A 71-residue minibinder on a MoaD/ThiS family protein

The surface covered here belongs to a MoaD/ThiS family protein from Shimia. It is a patchwork of loops and strand edges, greasy and aromatic at its center, with charged residues around it.

Target sequence: MVDVTLWSSMRRFADGQETVSVAGNTVGEVLQNLVTSYPGLEPVIEDGASLAVNGEYAGDSLQMEIKEGDEVFLLQRVRGG
Starting binder sequence: PREAELREALGSPGELAESMRNNESLLEFIKFMTGSDASPDELAVEIIEKAMVMPEGDFKDFITVHRRIAQ

Here is the predicted structure of the unmutated complex.
Amino acid sequence: MVDVTLWSSMRRFADGQETVSVAGNTVGEVLQNLVTSYPGLEPVIEDGASLAVNGEYAGDSLQMEIKEGDEVFLLQRVRGG
Amino acid sequence: PREAELREALGSPGELAESMRNNESLLEFIKFMTGSDASPDELAVEIIEKAMVMPEGDFKDFITVHRRIAQ
Repeated sequence: MVDVTLWSSMRRFADGQETVSVAGNTVGEVLQNLVTSYPGLEPVIEDGASLAVNGEYAGDSLQMEIKEGDEVFLLQRVRGG
Repeated sequence: PREAELREALGSPGELAESMRNNESLLEFIKFMTGSDASPDELAVEIIEKAMVMPEGDFKDFITVHRRIAQ
């Protein structure tokens, strides 16, 4: 399980949780599983969300490996664009 | 108060631009946040302006992530 930290504006889609745990071994799998577990995040993620993994911006690197214990943030643009 | 907090976390616009020149991950993060592909000097101004109007929670989250990437 990978712990993903959500920004405050996104926590209402995850029962108010600051950090959620999802399965996944890559950026793409984690993003997909976030949507599966928390459907309200789908518009955010489809609008171009990305992850920061251990202080590195992942961008479009959907195959970047994520391990249990990694520091993962769900990033969202200010405007969703 | 927010302006002072931004200065503490991000530095001056010039310092932030220099950080982006020396840290590709930070540069790409700021490009993502602003939706802009401008110079580091222009991006520094843009992100500071956007951060001044973020909801309080998102502002704190931005600061947290910025610090992690900028290290």

On the target, Y57, L75 and F73 offer hydrophobic surface, W7 adds a broad aromatic face, and R11, E71 and R77 supply charge. The binder meets them with two helices. From helix 3, F29 and F32 cover Y57 and L75, while S25 hydrogen-bonds to the backbone of Y57. From helix 5, V65 lies against W7, F73 and L75, R68 forms a salt bridge with E71, and D61 hydrogen-bonds to S8 and pairs with R11.

No laboratory binding data support what follows: structures and outcomes alike are computed. Each step tests substitutions on the template, the best design so far, and a set is carried forward only if it is predicted to be better.

Step 1. The substitutions are G35E and M54W, both in binder loops. Together they are predicted to improve binding, and they become part of the template. G35 and M54 only graze the target's R77 and V78; E35 and W54 rest firmly against them. A likely reason is that an acid suits arginine and a large aromatic covers valine well, though the pair is not separated here.

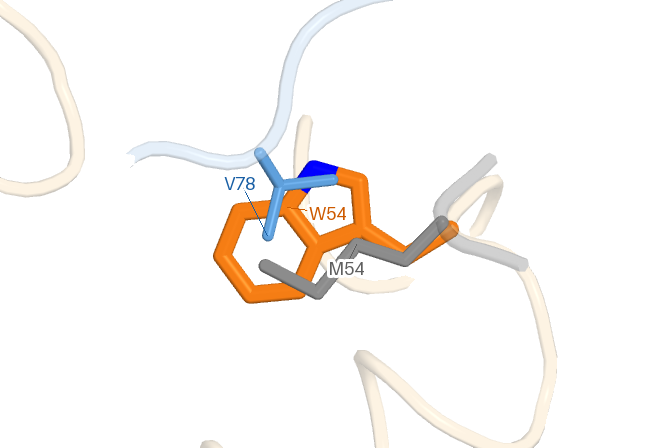
Close-up of M54W beside the target's V78, with the old side chain in gray, the new one in orange and the target in blue. In every panel, a dashed line is a polar contact in that particular model; only those that persist from model to model count as bonds in the text.

Step 2. E28V and F32Y change helix 3, and G57N changes helix 5. The trio is predicted to destabilize the complex severely, so the template stays. In the template, F32 covers the target's A49, Y57, L75, Q76 and R77. Y32 gains hydrogen bonds to the backbone of G48 and R77 but loses A49 and L75, and D61 loses its salt bridge with R11. V28 still touches Y57, and N57 barely reaches S8, as G57 did. The added polarity at position 32 may fit poorly beside L75.

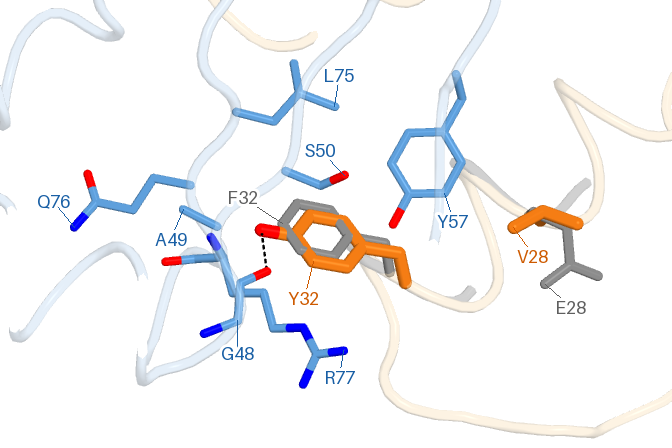
Close-up of F32Y and E28V near the target's G48, Y57, L75, Q76 and R77.

Step 3. S12D sits in a loop and D41E in helix 4. The prediction shows essentially no change, and the template is kept. Neither position has a steady contact with the target before or after, which probably explains the flat result.

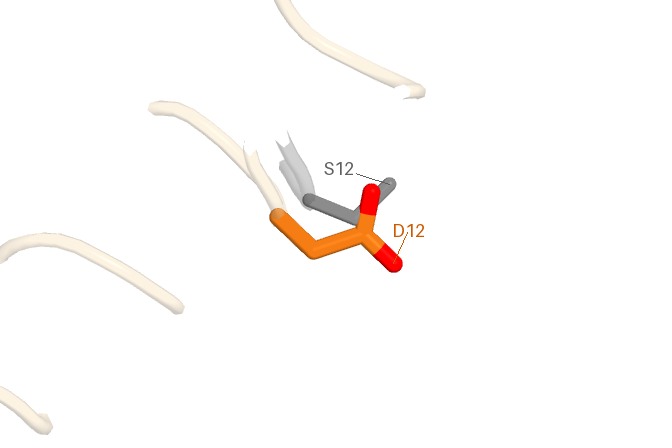
Close-up of S12D, with no target residue close enough to be drawn.

Step 4. D58L and R67K both fall in helix 5. They come out level with the template in the prediction and are not carried forward. D58 hydrogen-bonds to the target's W7 and touches V78; L58 keeps V78 and swaps the hydrogen bond for nonpolar contact with W7. Residue 67 has no steady contact either way. The trade at 58 may simply balance out.

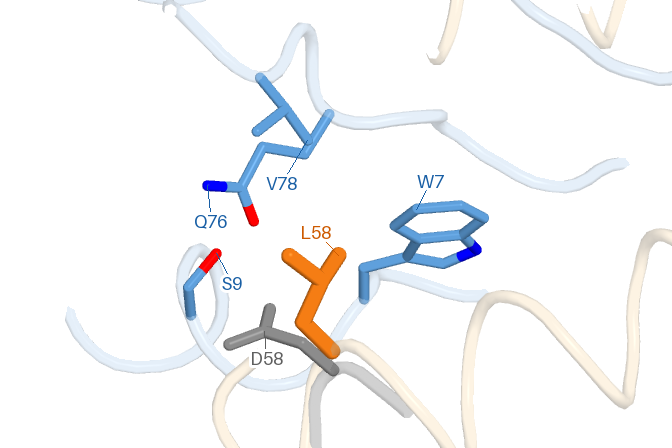
Close-up of D58L near the target's W7, S9, Q76 and V78.

Step 5. F29Y and F32L alter two neighboring aromatics on helix 3. The pair is expected to hurt, and the template holds. Y29 keeps L75 but loses Y57; L32 keeps L75 and R77 but gives up A49, Y57 and Q76. D61's salt bridge with R11 also goes. Leucine is smaller than phenylalanine and not aromatic, so lost coverage of Y57 is a plausible cause.

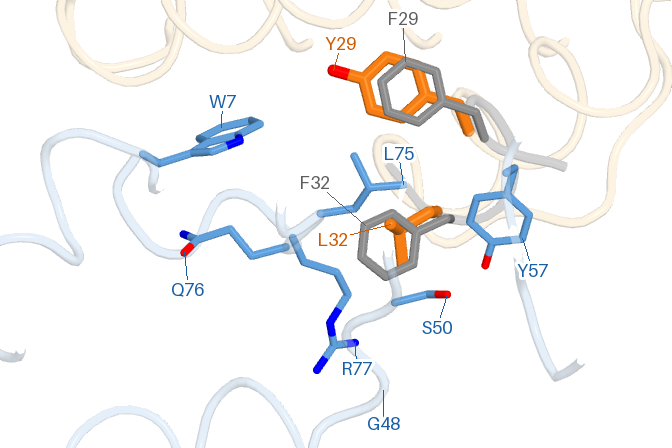
Close-up of F32L and F29Y near the target's Y57, L75, Q76 and R77.

Step 6. S25T is on helix 3, V65E and R68I on helix 5. This set comes out far behind in the prediction and is dropped. The model gives no trustworthy placement for the variant, so only the old contacts can be read: S25 with E56 and Y57, V65 with F73 and L75, R68 with F73 and E71. An acid facing that greasy pair, and the loss of the positive charge opposite E71, would both be expected to cost something.

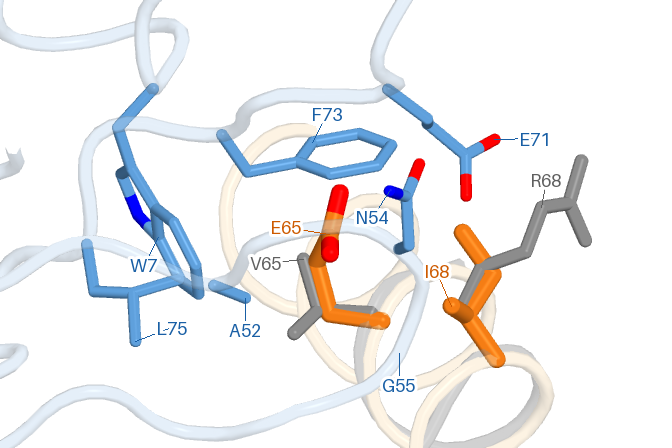
Close-up of V65E and R68I, laid onto the earlier design's pose, near the target's E71, F73 and L75.

Step 7. F32R is on helix 3 and D58E on helix 5. The pair is predicted to impair binding, leaving the template as it was. R32 finds polar partners, with hydrogen bonds to Y57 and the backbone of G48 and a salt bridge with the target's D60. Yet it loses A49, L75 and Q76 and lies close to R77, another positive charge. E58 still touches V78 but drops the hydrogen bond to W7. Like charges near R77 may outweigh the new partners.

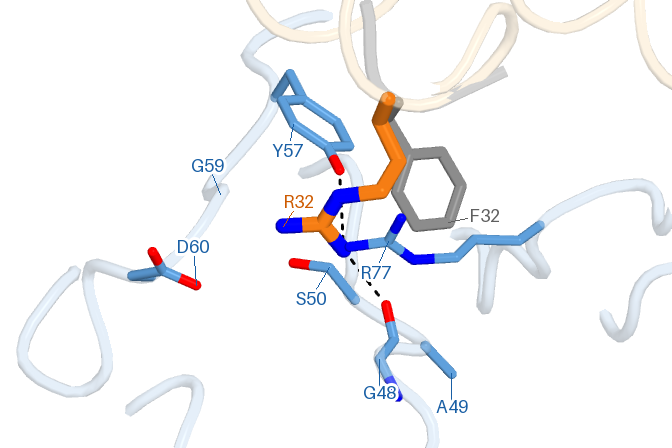
Close-up of F32R near the target's G48, Y57, D60 and R77.

Step 8. F32Y returns, now alongside I69E on helix 5. The combination is predicted to destabilize the complex by a wide margin, and the template stands. The variant's pose cannot be relied on. In the template, I69 rests on the target's G55 and F32 on its wide patch. Both changes add polarity where the template is nonpolar, a reasonable suspicion but not a proven cause.

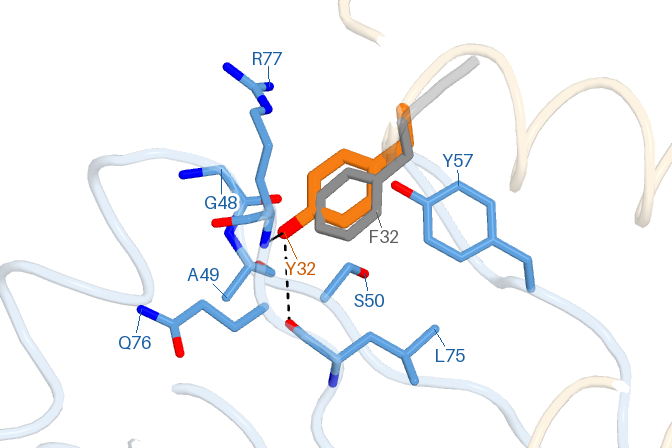
Close-up of F32Y near the target's G48, Y57, L75, Q76 and R77.

Step 9. V65L and R68H are both on helix 5. They are expected to hurt, so neither is kept. L65 holds F73 and L75 and even adds W7, while H68 still touches F73 and hydrogen-bonds to E71 but no longer forms the salt bridge. Elsewhere, S25's hydrogen bond to Y57 and T64's contact with F73 vanish. The weaker charge pairing with E71 is one likely reason.

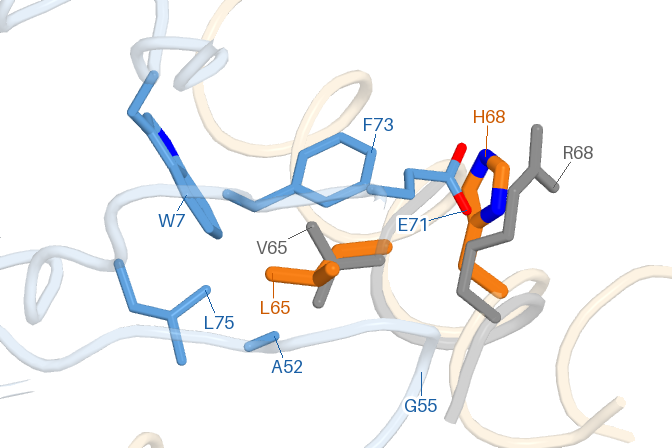
Close-up of V65L and R68H near the target's W7, E71, F73 and L75.

Step 10. F32H is on helix 3 and D61S on helix 5. The pair falls far behind in the prediction, and the template remains. H32 retains only Y57, now with a hydrogen bond. S61 still touches W7 but loses the hydrogen bonds to S8 and the salt bridge with R11. Serine carries no charge to offer R11, and histidine is more polar than phenylalanine; the two effects cannot be told apart.

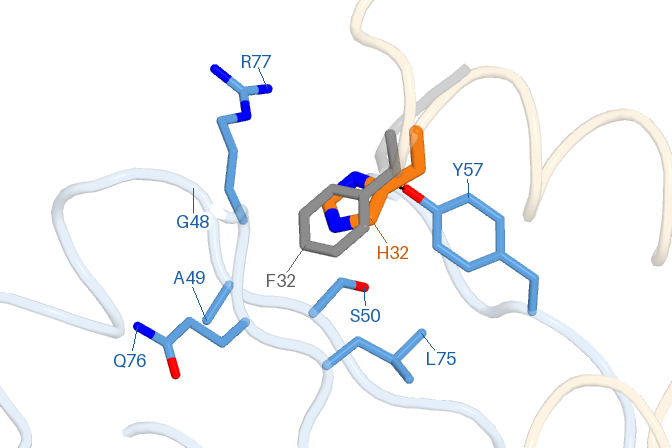
Close-up of F32H near the target's G48, Y57, L75, Q76 and R77.

Step 11. F32A and D58W shrink one side chain and enlarge another. Together they are predicted to impair binding, and the template is unchanged. A32 touches only Y57. W58 spreads over W7, Q76, R77 and V78 and hydrogen-bonds to S9, yet E35 loses its contact with R77. The new tryptophan apparently does not make up for the missing phenylalanine.

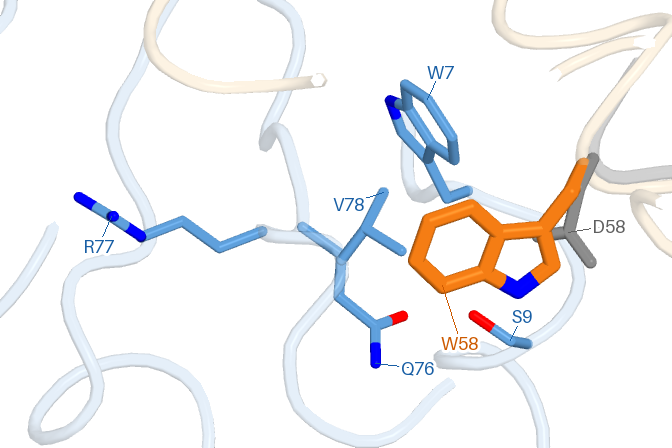
Close-up of D58W near the target's W7, S9, Q76, R77 and V78.

Step 12. E28D and M33R are both on helix 3. The prediction puts them on a par with the template, which is retained. D28 still touches Y57. R33 keeps W7, adds V78 and hydrogen-bonds to the backbone of Q76, while E35 now pairs with R77. Against that, F32's backbone loses its hydrogen bond to R77. Gains and losses seem to cancel.

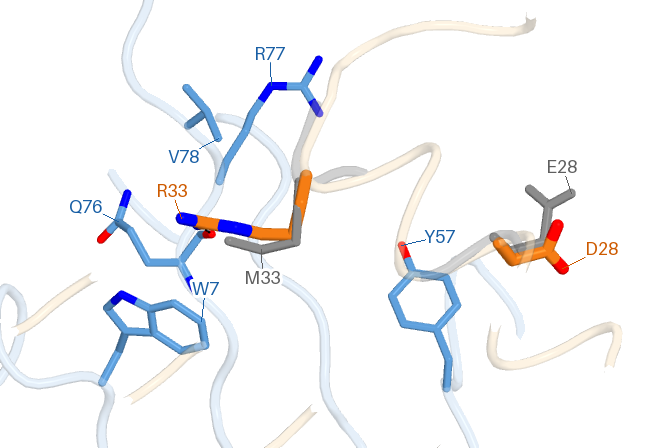
Close-up of M33R and E28D near the target's W7, Y57, Q76, R77 and V78.

Step 13. P1S is at the loose start of the chain and G57D on helix 5. The pair comes out ahead in the prediction and joins the template. Residue 1 has no steady contact, and residue 57 barely reaches S8 before and after. The contacts do not explain the gain.

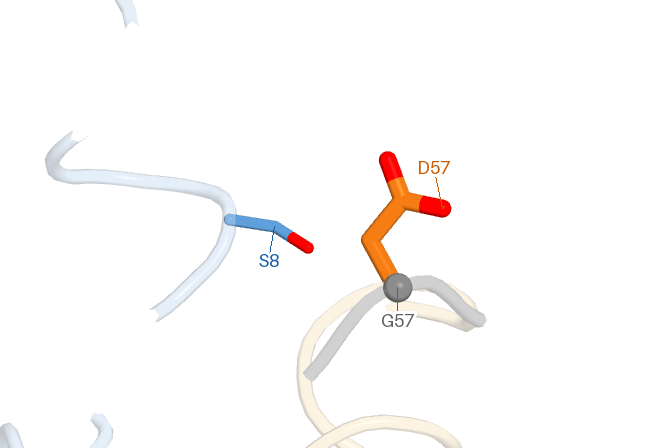
Close-up of G57D beside the target's S8.

Step 14. F29D is on helix 3 and D58F on helix 5. They are expected to hurt badly, and the template is kept. No dependable pose emerges. F29 normally covers the target's Y57 and L75, and a charged aspartate is a poor substitute on such nonpolar surface, which may account for much of the loss.

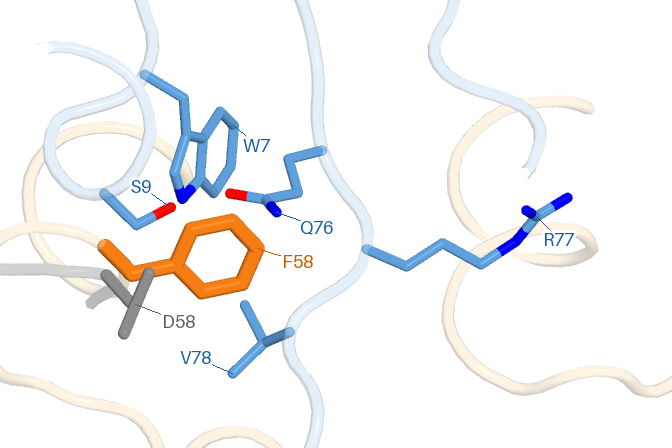
Close-up of D58F, laid onto the earlier design's pose, near the target's W7, S9, Q76, R77 and V78.

Step 15. E35G and W54M undo the substitutions of step 1. The reversal is predicted to impair binding, so E35 and W54 stay in the template. E35 had touched R77 and formed a salt bridge with R79; G35 scarcely meets R77, and M54 scarcely meets V78. Lost charge pairing and lost aromatic cover are both candidates.

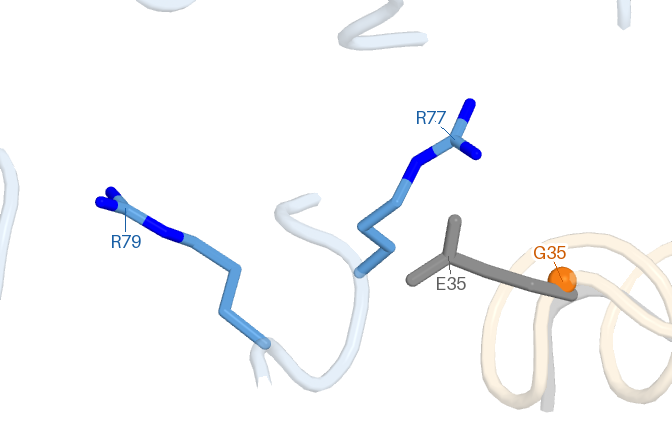
Close-up of E35G near the target's R77 and R79.

Step 16. D61V and F62I are neighbors on helix 5. The pair is predicted to destabilize the complex strongly, and the template survives. The variant has no reliable pose. D61 had hydrogen-bonded to S8, paired with R11 and touched W7, while F62 also lay on W7. Valine can supply neither the charge nor the hydrogen bonds, a probable part of the loss.

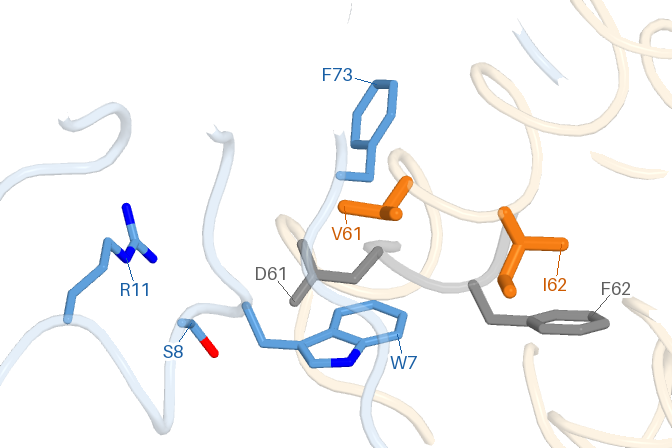
Close-up of D61V and F62I near the target's W7, S8, R11 and F73.

Step 17. E3K is on helix 1, and E35G appears again, this time with W54 left in place. The pair is predicted to stabilize the complex and enters the template. Residue 3 has no steady contact, and G35 gives up R77 and R79, so the contacts do not account for the gain. Set beside step 15, this hints that W54 matters more than E35, although K3 may also contribute.

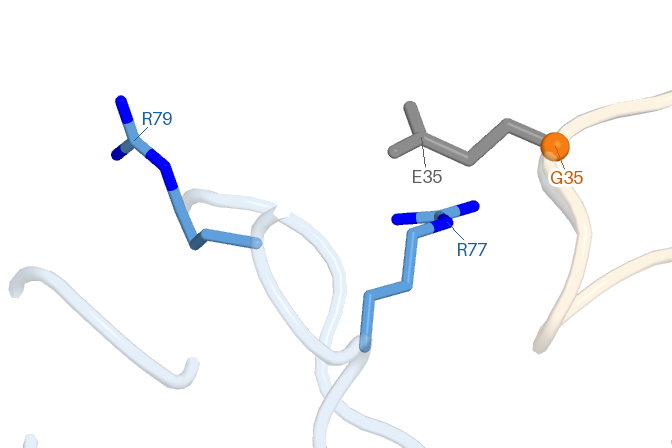
Close-up of E35G, tested with E3K, near the target's R77 and R79.

Step 18. D57F and I69L are both on helix 5. They come out far behind in the prediction and are discarded. F57 still touches S8, and L69 keeps G55 and adds E56. The listed contacts do not explain so large a loss.

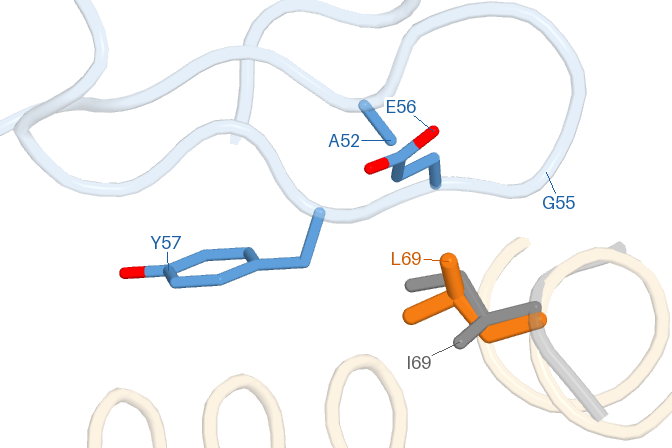
Close-up of I69L near the target's A52, G55, E56 and Y57.

Step 19. E28W and F32W are on helix 3, F62Y on helix 5. The trio is expected to help, and it becomes the template. W32 keeps Y57, L75, Q76, R77 and the backbone hydrogen bond to R77, and adds a hydrogen bond to the backbone of G48. W28 remains on Y57, and Y62 rests more firmly on W7. M33 shifts from W7 to R77 and V78. Larger aromatic surface is a sensible explanation, but the three are not tested apart.

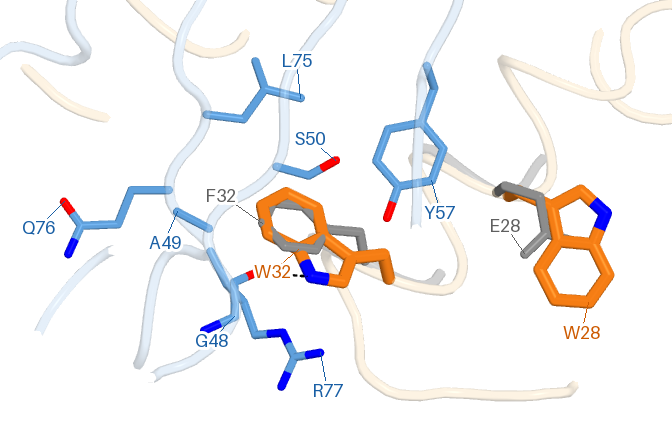
Close-up of F32W and E28W near the target's G48, Y57, L75, Q76 and R77.

The last template is the best design overall, predicted to be far better than the start. It carries P1S, E3K, E28W, F32W, M54W, G57D and F62Y, with G35 back to its original identity.

Final binder sequence: SRKAELREALGSPGELAESMRNNESLLWFIKWMTGSDASPDELAVEIIEKAMVWPEDDFKDYITVHRRIAQ

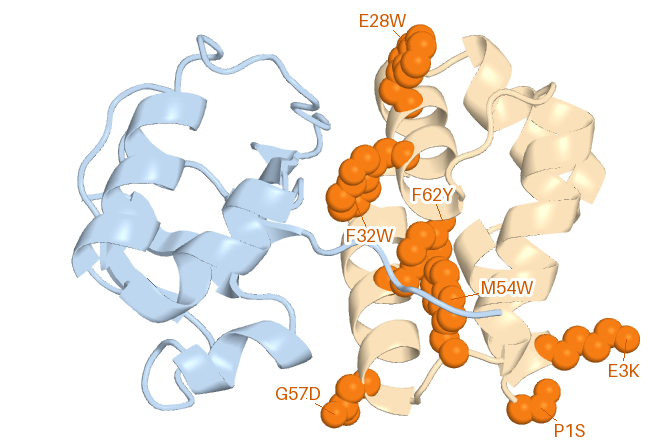
The whole final complex, with the target in pale blue, the binder in pale orange and the side chains that differ from the start as orange spheres.

What this target wants from a binder

The predictions favor a large, mostly nonpolar aromatic at position 32, spread over the target's Y57, L75, Q76 and R77. Phenylalanine and tryptophan appear in the leading designs; tyrosine, leucine, arginine, histidine and alanine all appear in losing sets, and none keeps that whole patch. Nearby, F29 is best left alone, and W28 is promising against Y57.

On helix 5, they favor keeping D61 for S8 and R11, a nonpolar V65 for F73 and L75, and R68 for its salt bridge with E71. I69 is also safest unchanged. An aromatic at 62 suits W7, and W54 suits V78.

Position 58 is less clear: leucine is neutral in its pair, while glutamate, tryptophan and phenylalanine occur only in losing ones. D57 arrives with a gain that contacts do not explain, and position 35 remains unresolved, since glutamate and glycine each arrive with one.

Above all, avoid placing charge against the Y57, F73 and L75 surface, adding positive charge beside R77, or removing the charges that face R11 and E71. Most of these substitutions were tested in company, so each lesson is a lead rather than a settled rule.